Q: A valine lies on a strand among acidic neighbors at this site on the target, a glutaredoxin-like domain-containing protein from Actinomycetes.

The target sequence is: MNDQSGDSTAEASTAPATTAPVTVTLMVRRTCGSCARVREQISPVCAALGVRLEVVDVDAETALAVEFGDRVPVVLVDDEEIACWEIDDEELEDAVRAARAARA

The starting binder, a nanobody numbered sequentially along its chain, is: EVQVVESGGGLVQPGGSLRLSCAASGFPPDSIVLSTAWYRQAPGNQHERVAIIILQTLRHYPDSVKGRFTISRDNAKNTGYLQMNSLKSEDTAVYYCARLVQYSEDFETKEYWGQGTQVTVSS

Computed backbone of the complex, before any changes:
Amino acid sequence: MNDQSGDSTAEASTAPATTAPVTVTLMVRRTCGSCARVREQISPVCAALGVRLEVVDVDAETALAVEFGDRVPVVLVDDEEIACWEIDDEELEDAVRAARAARA
Amino acid sequence: EVQVVESGGGLVQPGGSLRLSCAASGFPPDSIVLSTAWYRQAPGNQHERVAIIILQTLRHYPDSVKGRFTISRDNAKNTGYLQMNSLKSEDTAVYYCARLVQYSEDFETKEYWGQGTQVTVSS
Repeated sequence: MNDQSGDSTAEASTAPATTAPVTVTLMVRRTCGSCARVREQISPVCAALGVRLEVVDVDAETALAVEFGDRVPVVLVDDEEIACWEIDDEELEDAVRAARAARA
Repeated sequence: EVQVVESGGGLVQPGGSLRLSCAASGFPPDSIVLSTAWYRQAPGNQHERVAIIILQTLRHYPDSVKGRFTISRDNAKNTGYLQMNSLKSEDTAVYYCARLVQYSEDFETKEYWGQGTQVTVSS
């Protein structure tokens, strides 16, 4: 169970100094209409939560296209996939809050 | 004024370990580091990619180093790492860190390379 970097080299107290804010990542393709809709939906949610939203074009890396390309839009919180195709605002809010609690 | 700087190279006996670091700074504020990769080059050879981490979780290694090398990153320090265990003489090379960066506005990408750090595995 390695949802955090660090690969279980230590116990739960091994990430005390890593205080970077939670990041939400949206995997997209340029020609994906539902990707644009989800981006518009979640942008204000991320702003209200005070989290960075990173929008990644999966075609920038072959491995991203292979992993995510058929399932865009894909929403990740830090390094964990939360949803694909659609997400409720509450699902995103809950995932961000859970990620913050895991960092604390 | 982007800088990518490798460190941690050196001389080690076969079977030993080294940890390389890749410190980076000066990226545009809205950019995304899509990947961090380590390449190596021995004299007379082309670059060989020995590890890549894409975003935070997707890691790939060629068979020649799989199980011995581990790539990781620390986003708060903007630093990538390559842990190299069970080193062999054929691992002797200059090791380079490369960062692929996406600009958020137009999805254009640029790759930034360090100057390299020497790793020598010799008895």

How do they meet?

A: That valine, target Val56, lies against the binder's Ile32 and Leu34, both in CDR1, the first of three binding loops. All structures and binding effects here are computed estimates, untested by experiment.

Q: Where does a binder with leucine in place of Ile32 and glycine in place of Ser35 land relative to the start?

A: Below it, as predicted. Ile32 rests on target Glu54 and Val56, and Ser35 grazes target Glu61. The mutant cannot be placed reliably, so the cause is unclear.

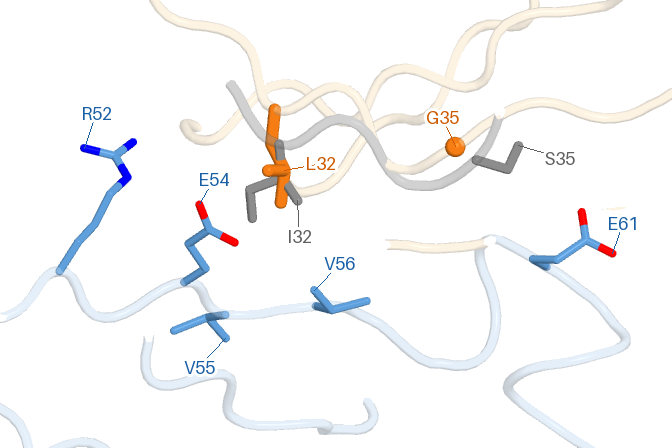
Leucine 32 and glycine 35 near target Glu54, Val56 and Glu61, with old side chains gray, new ones orange and target residues blue. Throughout, dashed lines are the polar contacts of just the one model drawn; some don't hold up in repeat predictions, and the text doesn't count them.

Q: Should leucine in place of Phe107, in CDR3, make binding worse?

A: No, it is predicted to stay about the same. Leucine gives up the ring's contacts with target Val28 and Val55, but keeps target Arg30 and Asp57 and adds a backbone hydrogen bond to that arginine, which may compensate. Only improvements carry forward, so Phe107 stays.

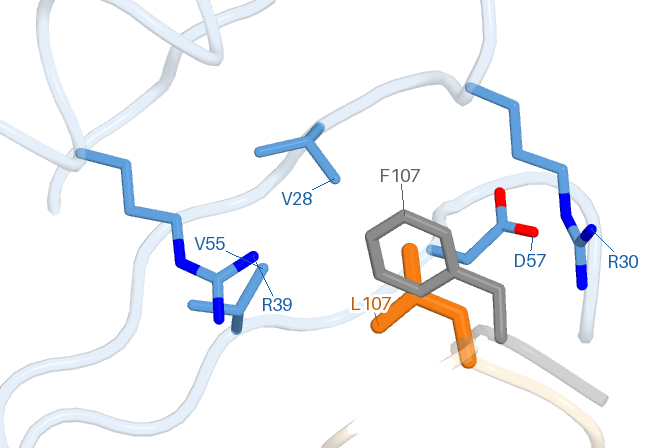
Leucine in place of Phe107, near target Arg30, Val55 and Asp57.

Q: Threonine in place of Asp30 and isoleucine in place of Gln102: keep or toss?

A: Toss; predicted binding worsens greatly, and no dependable pose emerges. Asp30 only brushes target Arg52, whereas Gln102, in CDR3, hydrogen-bonds to the backbone of target Val55 and Asp57. Isoleucine's side chain cannot do that, a plausible cause though not an isolated one.

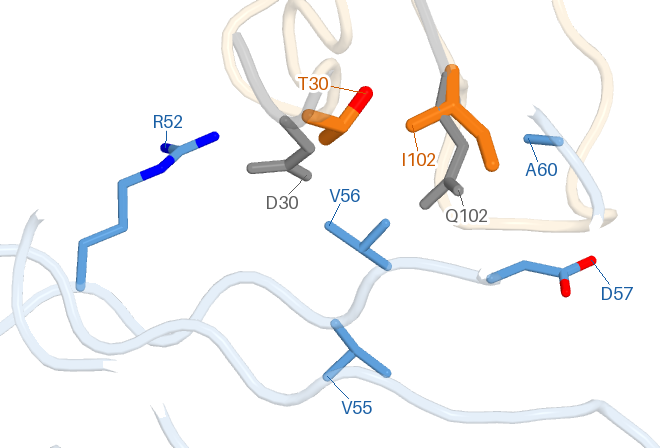
Threonine 30 and isoleucine 102, overlaid on the earlier pose, near target Arg52, Val55 and Asp57.

Q: With valine in place of Ser31, is binding tightened or loosened?

A: Seemingly neither, in the prediction. Both residues make a backbone hydrogen bond to target Arg52, which probably depends little on the side chain.

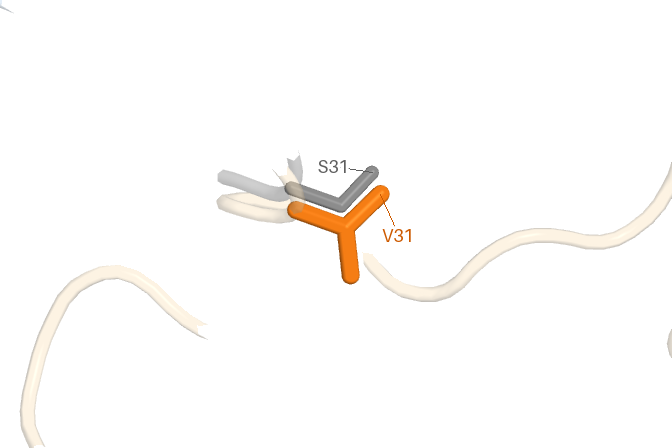
Valine in place of binder Ser31.

Q: Is valine in place of Ser31 together with threonine in place of Ser35 an improvement or a regression?

A: A predicted improvement, making this the best design so far. The bond to target Arg52 persists, and threonine settles against target Glu61, which serine only grazes. Since valine alone changes little, threonine's extra methyl group probably helps, perhaps in concert with it.

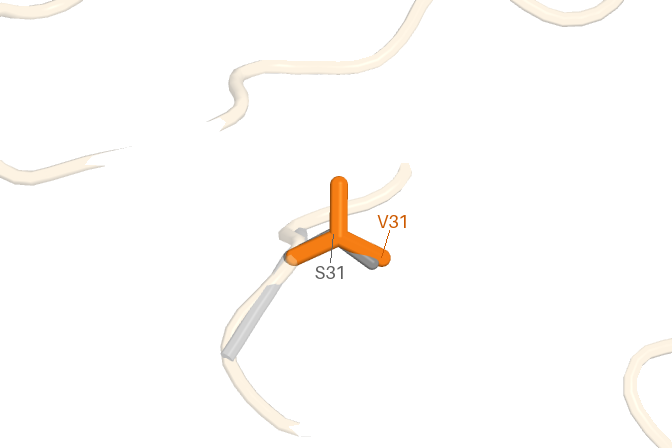
Valine in place of binder Ser31, within the double mutant.

Q: Where do leucine in place of Ile32 and proline in place of Leu34 land relative to that design?

A: Below it, by prediction. Proline still meets target Val56, but position 32 no longer does. The binder shifts, losing its hydrogen bond to target Arg52, although its Arg49 gains a salt bridge with target Glu61. Altered branching or proline's constrained backbone may reshape CDR1.

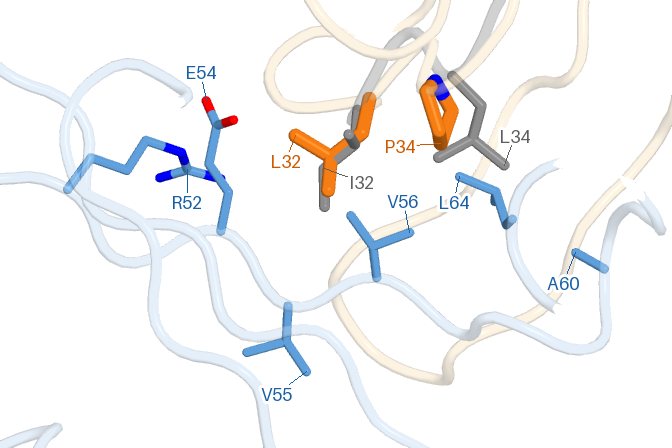
Leucine 32 and proline 34, near target Arg52, Glu54 and Val56.

Q: Should lysines in place of Thr57 and Gln102 weaken binding?

A: Yes, predicted binding is far worse. Lys57, in CDR2, trades contact with target Asp79 for a salt bridge to target Glu80. Lys102 pairs with target Glu54 but loses glutamine's backbone bonds, and the pose shifts, shedding CDR1 contacts. Matching charges apparently cannot make up for that.

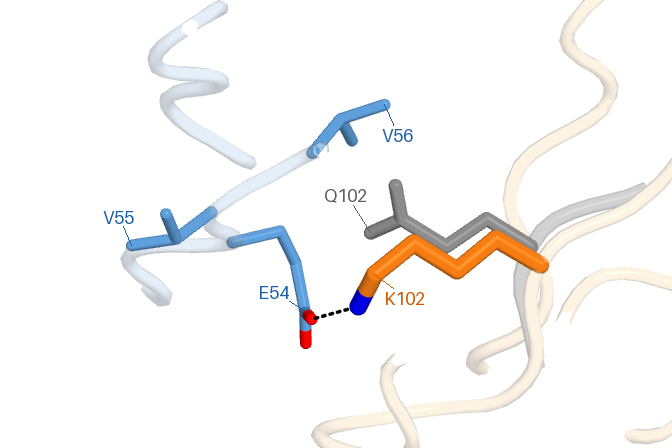
Lysine in place of Gln102 near target Glu54, Val55 and Val56, with the old binder overlaid on the new pose.

Q: Arginine in place of Gln56 and methionine in place of Leu58: keep or toss?

A: Keep; modeled binding improves. Glutamine hardly reaches target Asp79, while the long, positive arginine forms salt bridges with both it and target Glu54. Methionine lies against target Glu67 and Phe68, where leucine has no stable partner. Either could supply the gain, and both join the best design so far.

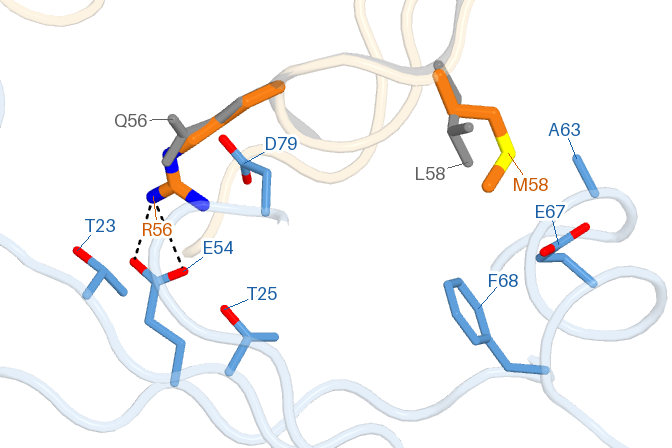
Arginine 56 and methionine 58, near target Glu54, Glu67, Phe68 and Asp79.

Q: Does asparagine in place of Phe107 tighten or loosen binding?

A: It loosens it, by the look of the model. The ring covers target Arg30, Val55 and Asp57, whereas the smaller, polar asparagine merely skims target Arg39. That packing seems to be lost without enough compensation elsewhere.

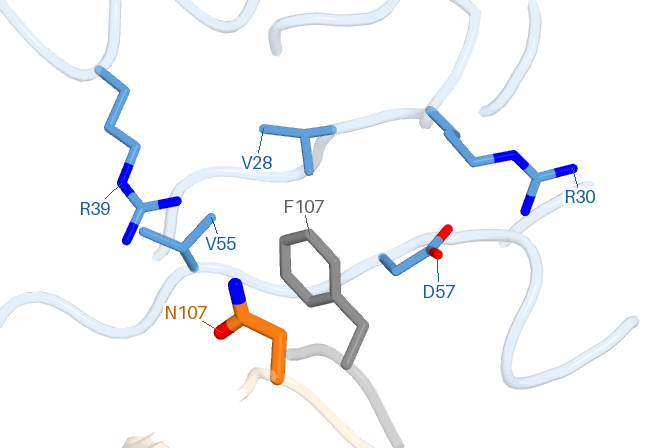
Asparagine in place of Phe107, near target Arg30, Arg39 and Val55.

Q: Is glutamine in place of Pro29 an improvement or a regression?

A: Neither; it is predicted to perform on par. Proline has only marginal contact with target Arg52 in this design, so little seems lost when glutamine finds no lasting partner.

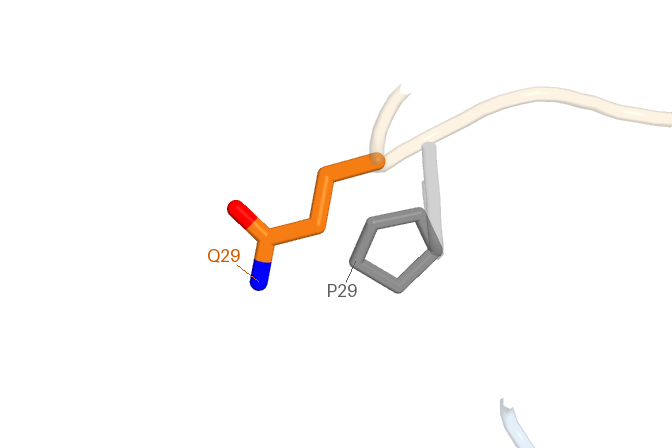
Glutamine in place of Pro29, with the old binder overlaid on the new pose.

Q: Where does serine in place of Thr109 land against the best design so far?

A: On par, as computed. Threonine's faint contact with target Ala60 disappears, suggesting that its methyl group contributes little here.

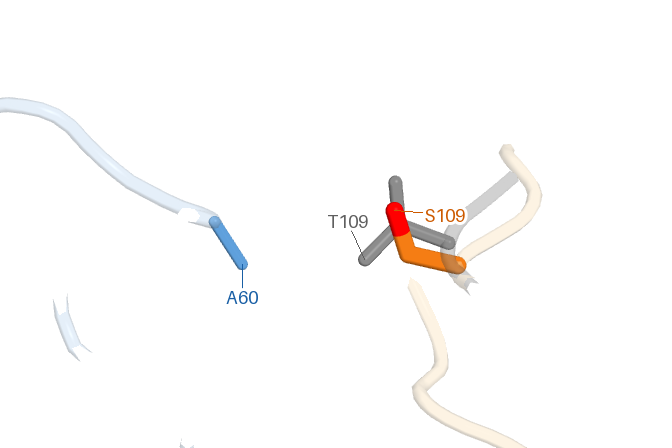
Serine in place of Thr109, near target Ala60.

Q: Should a mutant with glutamine in place of Arg56 and glycine in place of Phe107 bind worse?

A: Yes, far worse in the prediction, with no trustworthy pose. The substitutions remove both the charge that pairs with target Glu54 and Asp79 and the ring that covers target Val55. Their shares of the damage cannot be separated.

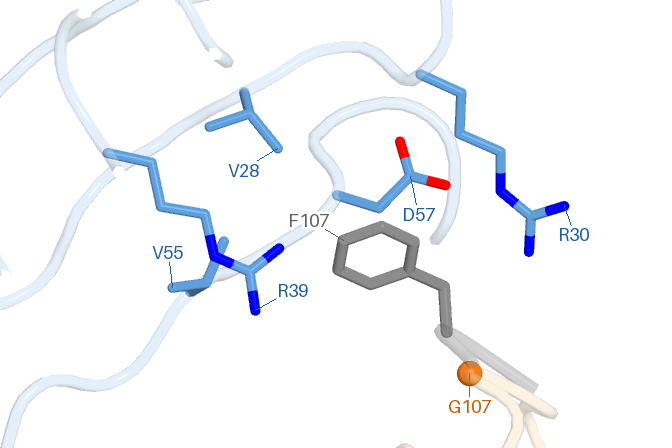
Glycine in place of Phe107, overlaid on the earlier pose, near target Arg30, Val55 and Asp57.

Q: Threonine in place of Asp106: keep or toss?

A: Either, since predicted binding is essentially unaffected. Both residues only brush target Arg30, so aspartate's charge appears to matter little. Asp106 stays.

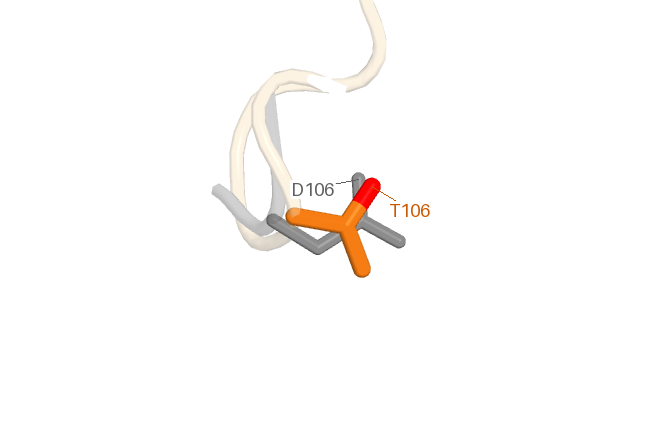
Threonine in place of binder Asp106.

Q: With leucine in place of Phe107 and proline in place of Glu108, is binding tightened or loosened?

A: Loosened, going by the model. Neither residue at 108 holds the target steadily, but leucine now only grazes target Arg30. Leucine alone is tolerated in the starting design, so proline may be bending the loop, though the designs also differ elsewhere.

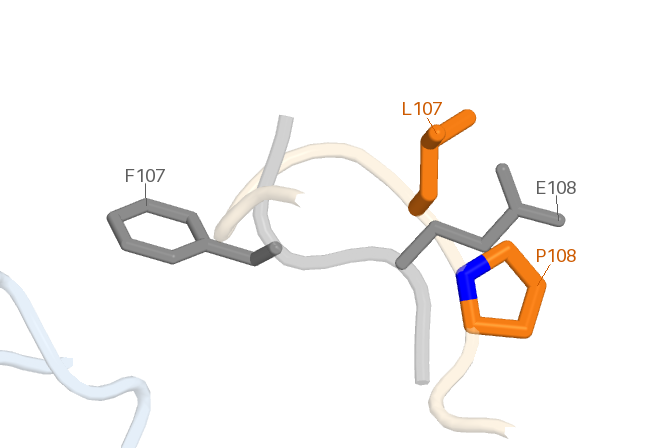
Leucine 107 and proline 108, with the old binder overlaid on the new pose.

Q: Are tyrosine in place of Ile54 and aspartate in place of Phe107 an improvement or a regression?

A: Neither; predicted binding is on par, and the pair is not adopted. Aspartate loses the ring's contacts, while tyrosine keeps target Ala63 and exchanges target Leu64 for Glu61. The binder's Leu55 and Arg56 gain contacts with target Asp79, so CDR2 may offset a loss in CDR3.

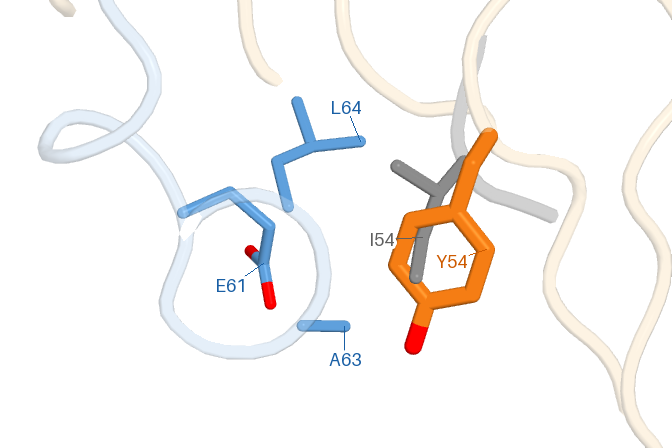
Tyrosine in place of Ile54, near target Glu61, Ala63 and Leu64.

Q: Where do glutamine in place of Leu55 and valine in place of Phe107 land?

A: Far below the best design so far, in predicted binding. Glutamine keeps target Met27 but loses target Leu64. Valine touches target Asp57 and makes a backbone hydrogen bond to target Arg30, but misses target Val55. Both loops lose hydrophobic contact, though that hardly explains so large a drop.

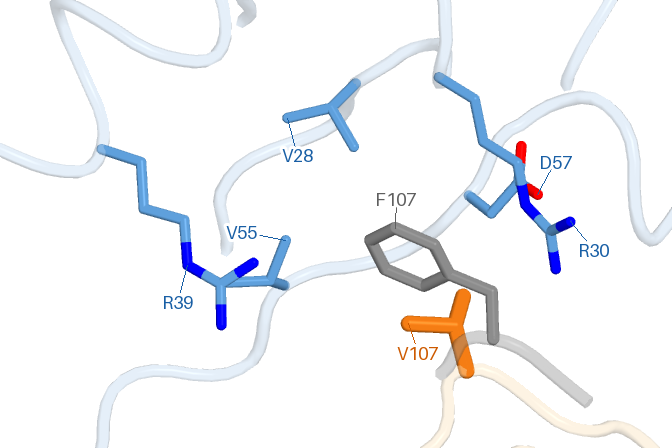
Valine in place of Phe107, near target Arg30, Val55 and Asp57.

Q: Should asparagine in place of Ile32 and histidine in place of Gln102 make binding worse?

A: Yes, it is expected to be much worse, and the pose is uncertain. Asparagine puts a polar group where isoleucine covers target Val56, and histidine's ring may not reproduce glutamine's bonds to the target backbone. Either could be responsible.

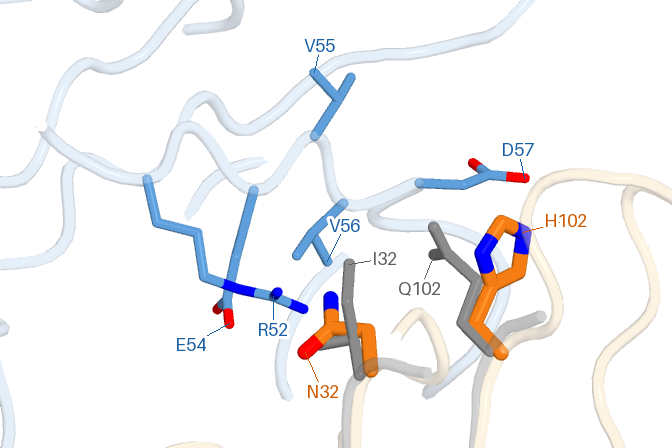
Asparagine 32 and histidine 102, overlaid on the earlier pose, near target Glu54 through Asp57.

Q: Histidine in place of Leu34 and methionine in place of Gln102: keep or toss?

A: Toss; computed binding worsens sharply, with no reliable placement. Methionine lacks the amide that bonds to target Val55 and Asp57, and histidine may fit poorly against target Val56.

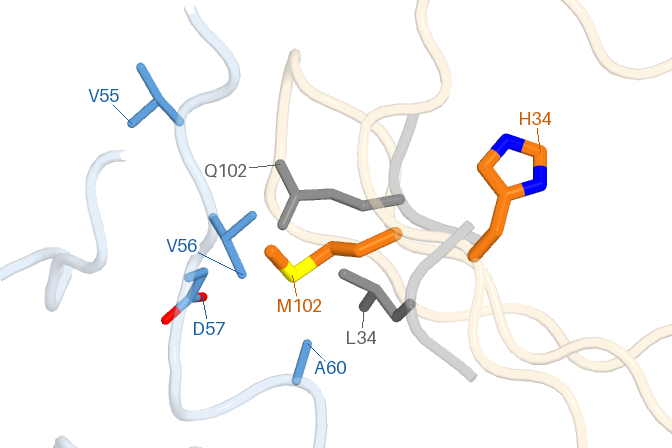
Histidine 34 and methionine 102, overlaid on the earlier pose, near target Val55, Val56 and Asp57.

Q: With isoleucine in place of Leu34, is binding tightened or loosened?

A: Tightened, according to the prediction, so it is kept. Isoleucine retains target Val56 and adds target Ala60, suggesting that branching nearer the backbone fits better. CDR2 also adjusts: Arg56 gains contacts with target Thr23 and Asp79, while contacts with target Met27, Ala63 and Glu67 lapse.

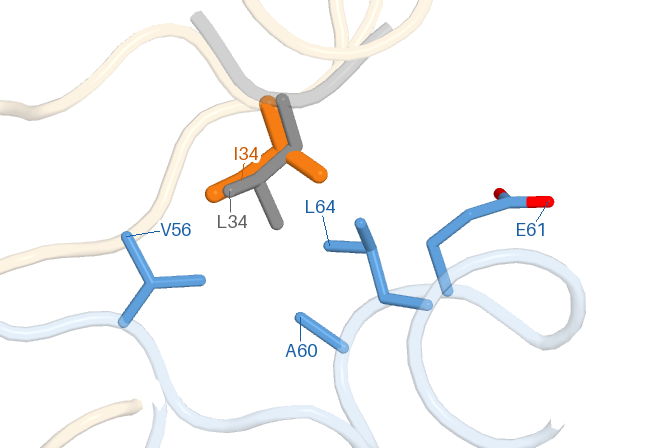
Isoleucine in place of Leu34, near target Val56 and Ala60.

Q: Which design is best overall?

A: That one, carrying Val31, Ile34, Thr35, Arg56 and Met58. It is predicted to bind far better than the start, with a confidently modeled interface.

Its sequence is: EVQVVESGGGLVQPGGSLRLSCAASGFPPDVIVITTAWYRQAPGNQHERVAIIILRTMRHYPDSVKGRFTISRDNAKNTGYLQMNSLKSEDTAVYYCARLVQYSEDFETKEYWGQGTQVTVSS

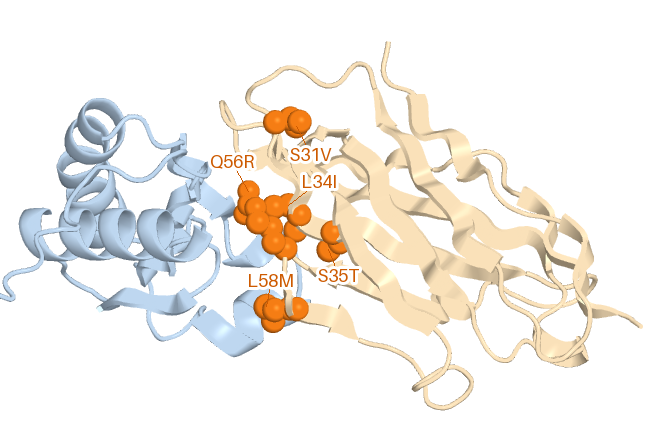
The final complex, with the target pale blue, the binder pale orange and side chains that differ from the start as orange spheres.

Q: What does this target want from a binder?

A: The predictions favor isoleucines at binder positions 32 and 34 over target Val56, threonine at 35 against target Glu61, and glutamine at 102 bonding to the backbone of target Val55 and Asp57. In CDR2, they favor hydrophobic residues against target Leu64 and arginine at 56 between target Glu54 and Asp79, accompanied by methionine at 58. Position 107 suits phenylalanine beside target Arg30, or leucine in the starting design.

They argue against replacing Gln102 or Ile32, although those substitutions always come paired with others. Small or polar residues at 107 also fare poorly, except for aspartate alongside tyrosine at 54, and new salt bridges seem a poor trade when they cost backbone hydrogen bonds and packing.